# Mutations in a minibinder directed at a fish sialyltransferase

A phenylalanine on a helix of the target, with a leucine and a proline close by, gave the binding site a nonpolar centre bordered by polar loops and strands. The target was CMP-N-acetylneuraminate-beta-galactosamide-alpha-2,3-sialyltransferase 1 from Percomorphaceae, possibly a single domain of it, and the binder was a helical protein of 64 residues. All structures and changes in binding were computed, and none was measured.

Target sequence: PREERSCACDRCLSEDESSFTEGFSKFAEPFYSANHNLSEDNFNWWKHLQSKNPTFSAFKEGVKGMFQMFPKNAELEASSPDRCRSCAVVANSHNLKGSHYGPLIDFQDFVIRMNRGRTKGFEADVGTRTTHHVMYPESAVNLENNTHLVYFPYKIRDFVWITKALNTSISYNKRRLKANTDLMMVLNPVFMKYVHEVWLNKEGYYPSTGFIALILALHICDEVHVFGYGADSDGSWSHYWEKLRNTGFKTGGHPGDVEYAMIKKLARNETIKFYRGG

Starting binder: MDKKEYEKKMDLAIEFYTWVKKYGKKVFKEQGIVDQHLLTAIKNIKRHLREYKKFVEKEKKKKQ

Folding the sequences together gives this model.
């Protein structure tokens, strides 16, 4: 007798036991909820992401304040044999320019974008739909009412910032962020630590937003298509909305080369469908 | 999934199919992965069409 399928896709990520299990944890919880109790070890990992030295008590108060405004739990339907959840993960590399990936991206069930990635003016290459947008305060952009905000706080002030930015009762808010608070999701610090320690073997200071979004997709999607990662063919690291400039730039505190090597490994193992760009 | 969602997915499938006809061989061939990614895309379109057909037939039975 045949066991019930985990999803309706031709090939489901959850059924790929041999190539996928090296880094994957089926029990990872990517989204934080009001009821989660963060261990002090996990708080100490999160604390190291910032130059200040907040107390665990201040962190807990920040979380409590944040969840007074946002859903207590992220609402996400579990895998089902009746549904194939295909996802596009769209990072911001200039290699998307001229790619014509727009309709391919838009066809996926989830379209996950990040940071300042935007669609207006670039639709042929990056599409028009966004279902989830991963951001932190310094990269925040206004979202459509049907887009989930996937929020990644790095520091204590980020808890206060997001509640003020989304508070419609503050008439004179110069930094107002337009987003649907009913569709707010908060990335779990435990998941962020898991990505850094397990998928990146603690390389670099912390994972990039792009890599976190990729690993998130592996945990919430049945099929993953990956766009907009990597440098241009000439080695530059610019975004698809920028003119190319002298590119002696750096990737910041995250391990770009290690992240890209892992993406290529996942593509070689057919865990993801990787699109190199134009 | 309700009727609006199915119709939106159908519109996206048509746009994607038109894109595959125009760009698919060029884009996927340049990536060295033409047959695998294109086949996956076609299978996903076919699955969605079957699901939509079931939905339409189910809606007709409700009206009887």
């Amino acid at each position: 007798p045949r066991e019930e399928r985990s999803c309706a896709c031709d090939r489901c990520l959850s059924e790929d036991e041999s190539s996928f299990t090296e880094g994957f944890s089926k029990f990872a919880e990517p989204f934080y909820s009001a009821n989660h109790n963060l261990s002090e070890d996990n708080f100490n990992w999160w604390k190291h992401l910032q130059s200040k030295n907040p107390t665990f008590s201040a962190f807990k108060e920040g979380v409590k304040g944040m969840f007074q405004m946002f859903p207590k739990n992220a609402e996400l339907e579990a895998s089902s044999p009746d549904r194939c959840r295909s996802c596009a993960v769209v990072a911001n590399s200039h290699n998307l320019k001229g790619s014509h990936y727009g309709p391919l991206i838009d066809f996926q069930d989830f379209v996950i974008r990040m940071n300042r990635g935007r669609t207006k003016g670039f639709e042929a290459d990056v599409g028009t739909r966004t279902t989830h947008h991963v951001m932190y305060p310094e990269s925040a952009v206004n979202l459509e009412n049907n887009t989930h905000l996937v929020y990644f706080p790095y520091k204590i002030r980020d808890f206060v910032w997001i509640t003020k930015a989304l508070n419609t009762s503050i008439s004179y808010n110069k930094r107002r962020l337009k987003a649907n608070t009913d569709l707010m999701m908060v990335l779990n610090p435990v998941f962020m630590k898991y990505v850094h320690e397990v998928w990146l073997n603690k390389e670099g200071y912390y994972p990039s937003t792009g890599f976190i979004a990729l690993i998130l997709a592996l945990h919430i999607c049945d099929e993953v298509h990956v766009f907009g990662y990597g440098a241009d063919s000439d080695g530059s690291w610019s975004h698809y909305w920028e003119k190319l400039r002298n590119t002696g730039f750096k990737t910041g505190g995250h391990p770009g080369d290690v992240e890209y090597a892992m993406i290529k490994k996942l593509a070689r193992n057919e865990t993801i469908k990787f699109y190199r760009g134009g | 999934m309700d009727k609006k969602e199915y119709e939106k997915k159908m519109d996206l499938a048509i746009e994607f199919y038109t894109w595959v006809k125009k760009y698919g061989k060029k884009v996927f061939k340049e990536q060295g992965i033409v047959d695998q990614h294109l086949l996956t895309a076609i299978k996903n379109i076919k699955r969605h069409l079957r699901e939509y057909k079931k939905f339409v037939e189910k809606e007709k039975k409700k009206k009887q």

In the starting model, the binder's first helix laid Phe16 against target Leu104 and Phe107, while binder Trp19 packed on target His100, Tyr101, Pro103 and Leu104. The second helix reached target Phe107, Lys273 and Asp10, among others. Each variant was compared with its parent, the best design at that point.

## Ala13→Arg

This mutation in the first helix was predicted to be neutral for binding. Ala13 had packed on target Phe107, which the arginine only grazed. The binder shifted, losing contacts that included its Lys9 salt bridge to target Asp109, while its Gln31 gained packing on target Tyr275. The parent was retained.

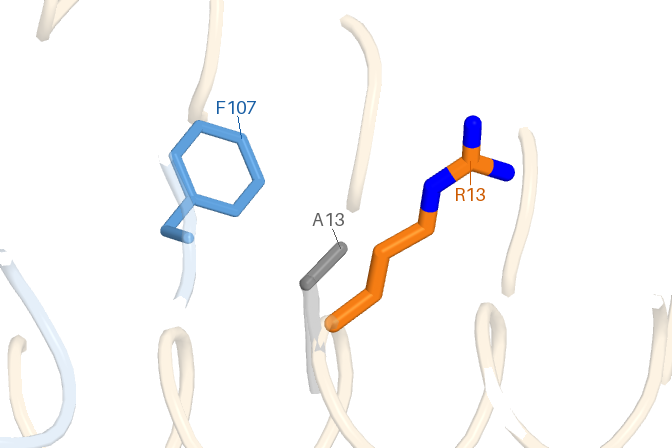
Ala13→Arg beside target Phe107, with the old side chain in gray, the new one in orange and target residues in blue. In every panel, a dashed line is a polar contact in that particular model; the text follows the consensus of the predictions, so the two can differ.

## Ile33→Asn

Relative to the parent, Ile33→Asn seemed to favor complex formation strongly. This loop isoleucine had scarcely reached target Phe274, and the asparagine made no lasting contact. Nearby, binder Val27 and Gln31 gained packing on target Tyr275, Gln31 moved its hydrogen bond from the backbone of target Gly277 to that of Phe274, and binder His37 lost its packing. Asparagine suits turns and solvent exposure, so the benefit may have come indirectly through the loop. This variant became the parent.

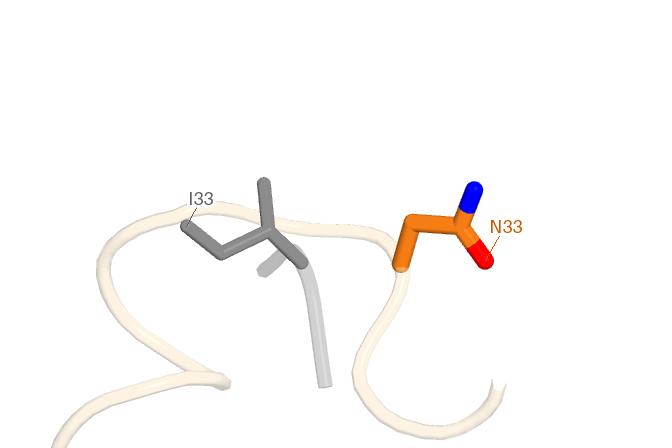
Ile33→Asn, with the old binder laid onto the new pose and no target residue near enough to draw.

## Ala13→Leu

Predicted affinity fell sharply with Ala13→Leu. Leucine packed on target Phe107 as alanine had, but the binder lost the Lys9 salt bridge, the packing of Val27 on target Tyr275 and the Gln31 bond to Phe274, forming other contacts instead. A branched side chain may have been harder to accommodate than flexible arginine, although the two were tried in different parents. The mutation was discarded.

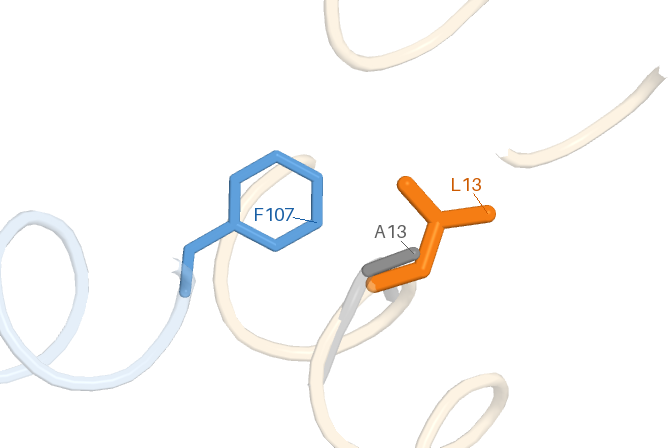
Ala13→Leu beside target Phe107.

## His37→Glu and Ile45→Trp

Together, these second-helix mutations left the modelled complex about as stable as before. His37 had only brushed target Lys273, whereas glutamate packed on it and formed a salt bridge. Ile45 had packed on target Phe107, which the bulkier tryptophan hardly reached. A gain and a loss may have cancelled, but neither mutation was tested alone, and neither was kept.

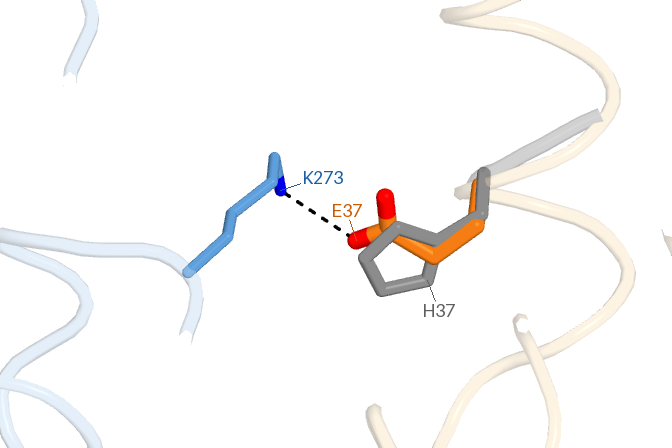
His37→Glu beside target Lys273.

## Tyr23→Gln

The calculation for Tyr23→Gln suggested much poorer binding. Tyr23, in the first helix, had packed on target His100, and the variant could not be placed on the target with confidence. Glutamine lacks the broad ring that can lie against a histidine, a plausible cause of the decline. The parent stood.

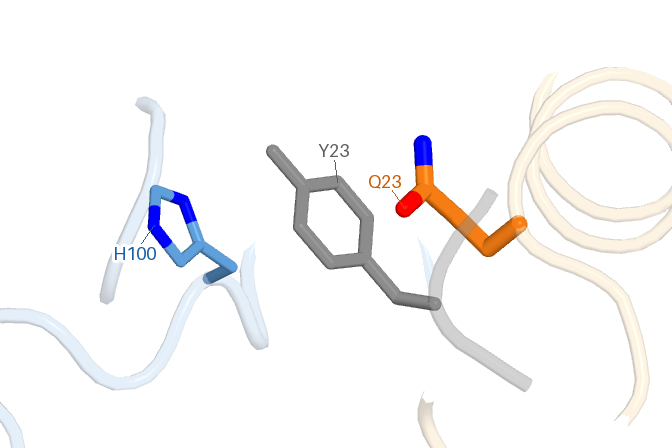
Tyr23→Gln near target His100, with the variant laid onto the earlier design's pose.

## Phe16→Val

The sequence containing Phe16→Val was predicted to bind far more loosely. Phe16 had covered target Leu104 and Phe107, and with valine no reliable pose emerged. Valine is nonpolar but probably too short to span both residues, and it was rejected.

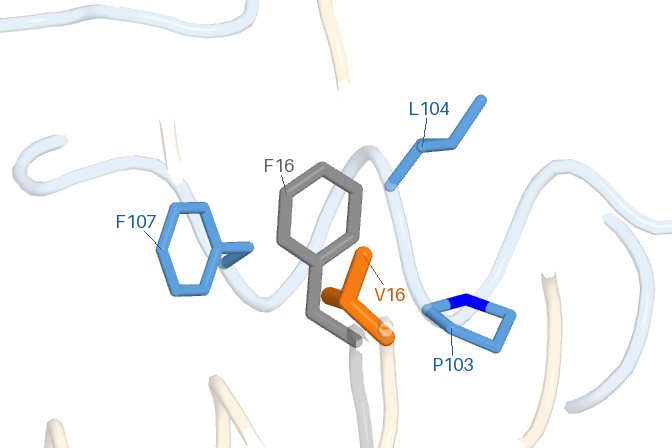
Phe16→Val with target Pro103, Leu104 and Phe107.

## Gln31→Asn

In this binder, Gln31→Asn was predicted to make little difference to binding. The shorter amide, late in the first helix, still packed on target Tyr275 but lost the hydrogen bond to the Phe274 backbone. Binder Phe28 gained packing on Tyr275, and binder His37 and Thr40 on target Lys273, perhaps in compensation. Gln31 was retained.

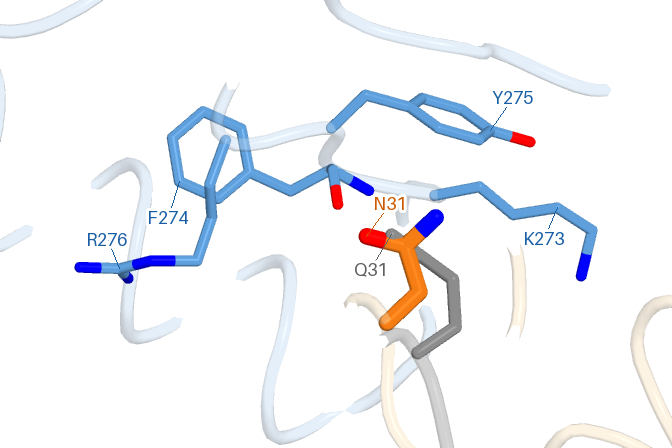
Gln31→Asn with target Lys273, Phe274, Tyr275 and Arg276.

## Leu12→Thr and Ala13→Pro

This pair appeared to disfavor complex formation. Leu12 had packed on target Arg129, whereas threonine packed on target Phe107, and proline made only slight contact with the ring that Ala13 had lain against. Proline disrupts helical hydrogen bonding and threonine is a weak helix former, so either could have contributed. Both were dropped.

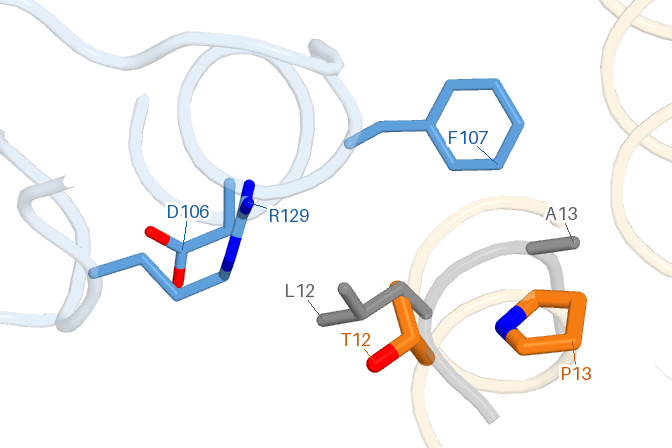
Leu12→Thr and Ala13→Pro with target Asp106, Phe107 and Arg129.

## Leu12→Phe and Ala13→Arg

Predicted affinity was much lower with these mutations. Phenylalanine kept the packing on target Arg129 and added Asp106, while arginine packed on target Phe107 as alanine had. These contacts did not explain the decline. Arginine alone had been neutral in an earlier parent, which cast some suspicion on the phenylalanine or on their combined bulk. The parent was unchanged.

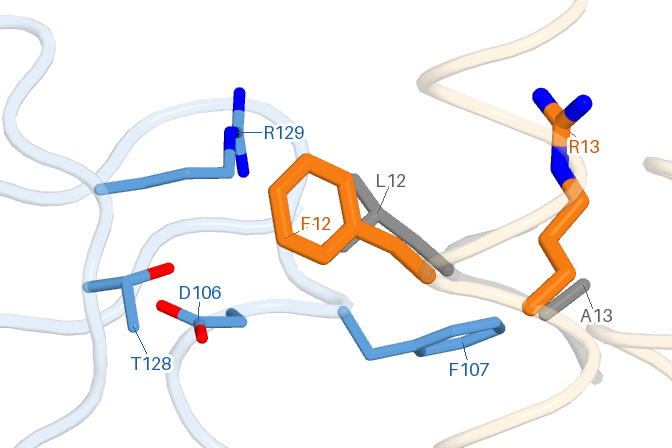
Leu12→Phe and Ala13→Arg with target Asp106, Phe107, Thr128 and Arg129.

## Phe16→Ile

Phe16→Ile greatly destabilized the modelled complex. As with valine, no trustworthy pose replaced the one in which Phe16 lay on target Leu104 and Phe107. Hydrophobicity alone thus seemed insufficient, and the ring's reach and flat face probably mattered. Phe16 was kept.

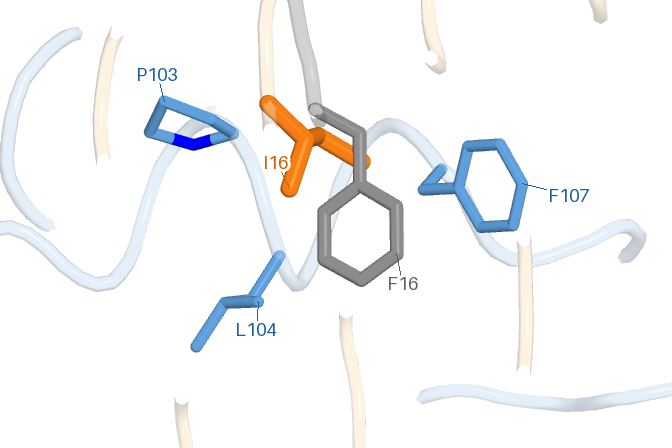
Phe16→Ile with target Pro103, Leu104 and Phe107.

## Phe16→Thr and Trp19→Ser

Modelling this double mutation pointed to far poorer binding. Threonine touched target Leu104 and hydrogen-bonded to the Pro103 backbone, but gave up Phe107. Serine preserved the tryptophan's hydrogen bond to the target His100 backbone without its packing on Pro103 and Leu104, and the binder shifted. Polar bonds apparently could not replace the buried nonpolar surface, though each mutation's share was unresolved. Neither was carried forward.

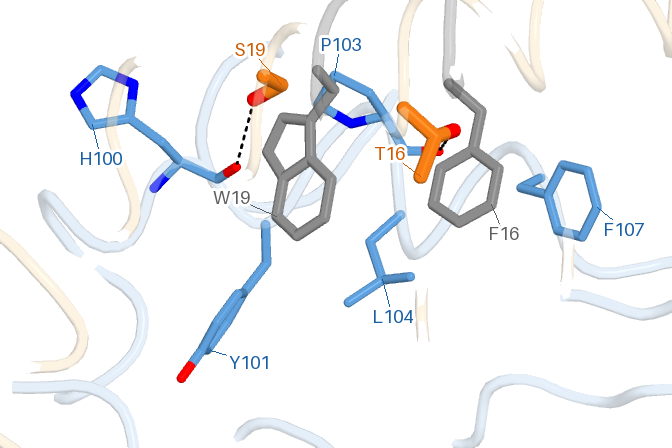
Phe16→Thr and Trp19→Ser with target His100, Tyr101, Pro103, Leu104 and Phe107.

## Glu15→Thr and Gln36→Tyr

The sequence containing these mutations was predicted to bind more tightly. In the first helix, threonine packed on target Pro103, which Glu15 had only skimmed. In the second, tyrosine hydrogen-bonded to target Asp10, where Gln36 had made no consistent contact. A small uncharged side chain suits a proline ring, and a tyrosine hydroxyl is a good donor to a carboxylate, so either or both may have helped. This variant became the parent.

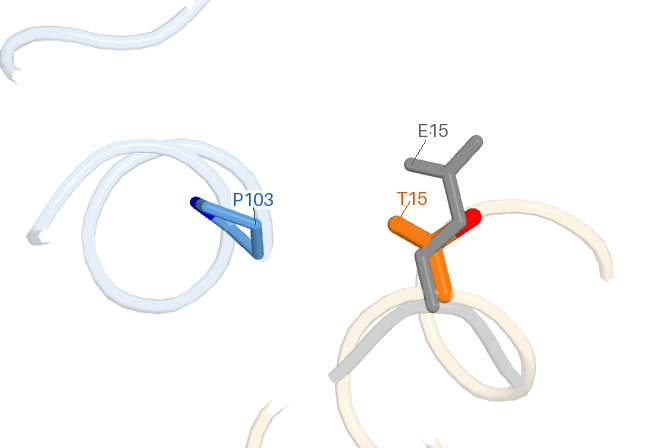
Glu15→Thr beside target Pro103.

## His37→Leu

Applied to the new parent, His37→Leu was predicted to be highly detrimental to binding. His37 had packed on target Lys273, whereas leucine found no stable partner. The binder moved, and its Thr15, Tyr23 and Val27 lost packing on target Pro103, His100 and Tyr275, respectively. Since glutamate had been tolerated in a double mutant, a polar residue may be preferred beside this lysine. His37 was retained.

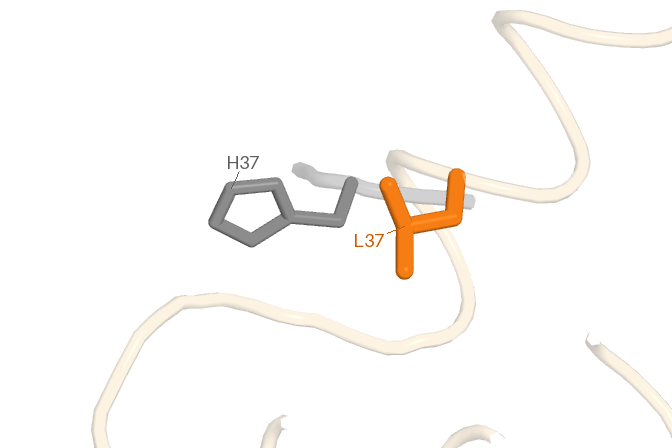
His37→Leu, with the old binder laid onto the new pose and no target residue near enough to draw.

## Lys29→Pro

Lys29→Pro seemed to disfavor complex formation strongly. Neither residue made sustained contact with the target, yet the pose changed, binder Val27 and Gln31 left target Tyr275, and Gln31 lost its bond to Phe274. Proline probably distorted the end of the first helix, which presented those side chains. It was not kept.

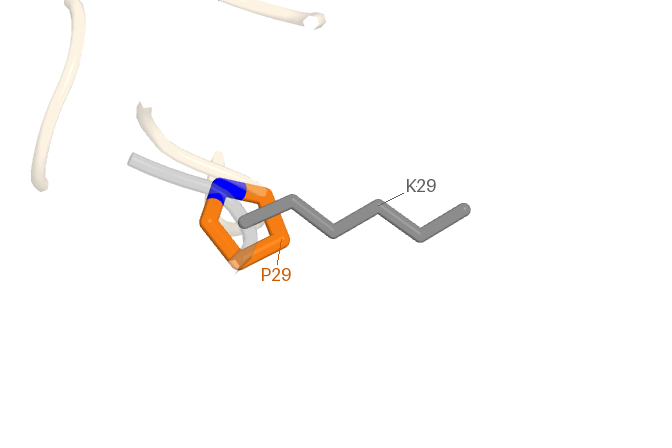
Lys29→Pro, with no target residue near enough to draw.

## Tyr23→Asn

Computed affinity dropped steeply with Tyr23→Asn. The tyrosine's packing on target His100 disappeared, and in the shifted pose binder Trp19 lost both its bond to the His100 backbone and its packing on Leu104. With the glutamine result, this suggested that an amide could not stand in for the ring. The parent stood.

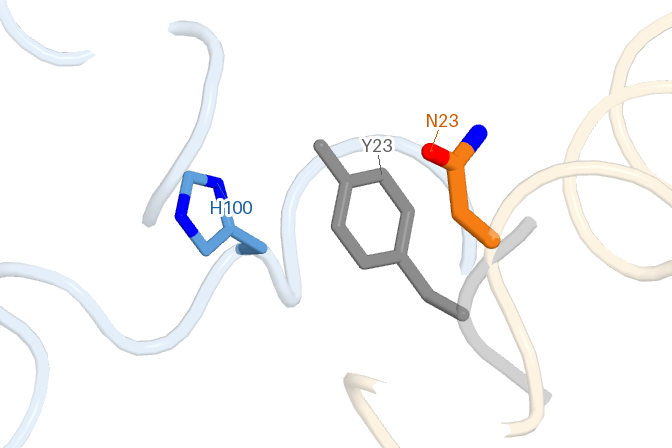
Tyr23→Asn beside target His100.

## Ala13→Leu and Val27→Gln

These mutations markedly destabilized the predicted complex. In this parent, Ala13 lightly touched target Phe107 and Val27 packed on target Tyr101 and Tyr275, while the variant's placement was uncertain. Glutamine might fit poorly against those rings, but Ala13→Leu had already been very unfavorable alone, so the effect at position 27 could not be judged. Both were discarded.

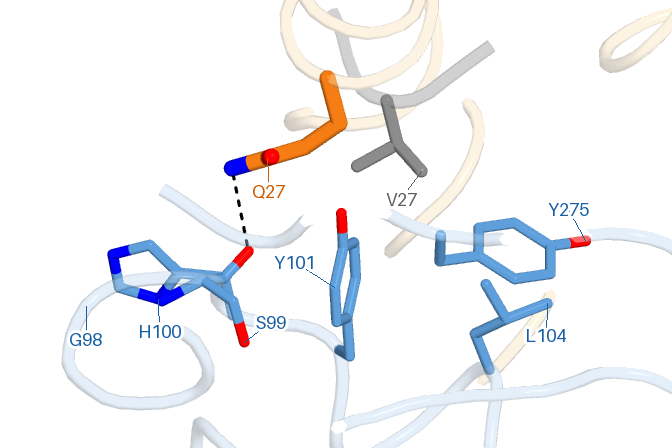
Val27→Gln with nearby target residues, including Tyr101, Leu104 and Tyr275.

## Thr15→Phe

The model of Thr15→Phe suggested poorer binding. Both side chains packed on target Pro103, so the contacts offered no clear explanation. The larger ring may simply have fitted less well. Thr15 was retained.

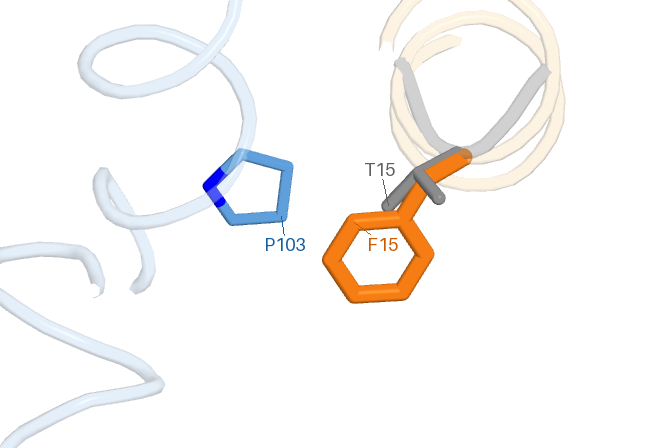
Thr15→Phe beside target Pro103.

## The resulting design

The best design carried Glu15→Thr, Ile33→Asn and Gln36→Tyr. It was predicted to bind far better than the starting binder, and its interface was modelled with confidence.

Final binder: MDKKEYEKKMDLAITFYTWVKKYGKKVFKEQGNVDYHLLTAIKNIKRHLREYKKFVEKEKKKKQ

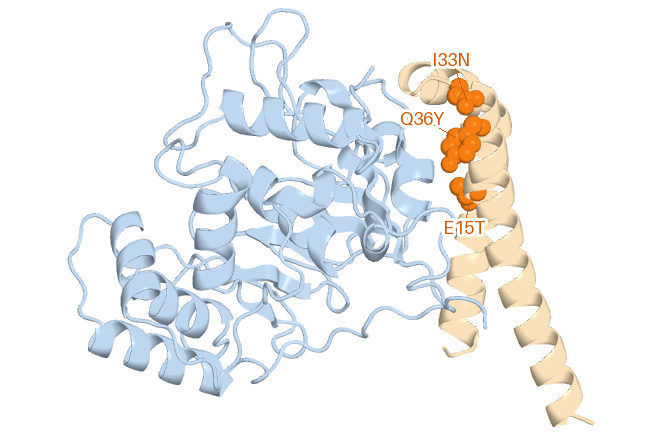
The final complex, with the target in pale blue, the binder in pale orange and the side chains that differ from the start as orange spheres.

## What the target favored

The predictions favored aromatic side chains along the binder's first helix: Phe16 over target Leu104 and Phe107, Tyr23 against target His100 and, less directly tested, Trp19 on target Pro103 and Leu104. Leu12 and Ala13 were not improved upon, and threonine was preferred to phenylalanine at position 15. Binder Val27 and Gln31 packed on target Tyr275, although the Gln31 backbone bond appeared dispensable.

Around this centre, the models favored polar residues: Asn33 in the binder's loop, His37 beside target Lys273, and Tyr36, introduced together with Thr15, joining binder Lys43 at target Asp10. They argued against smaller aliphatic residues at position 16, amides at 23, leucine at 13 or 37, and proline in the first helix, even at a position that did not touch the target.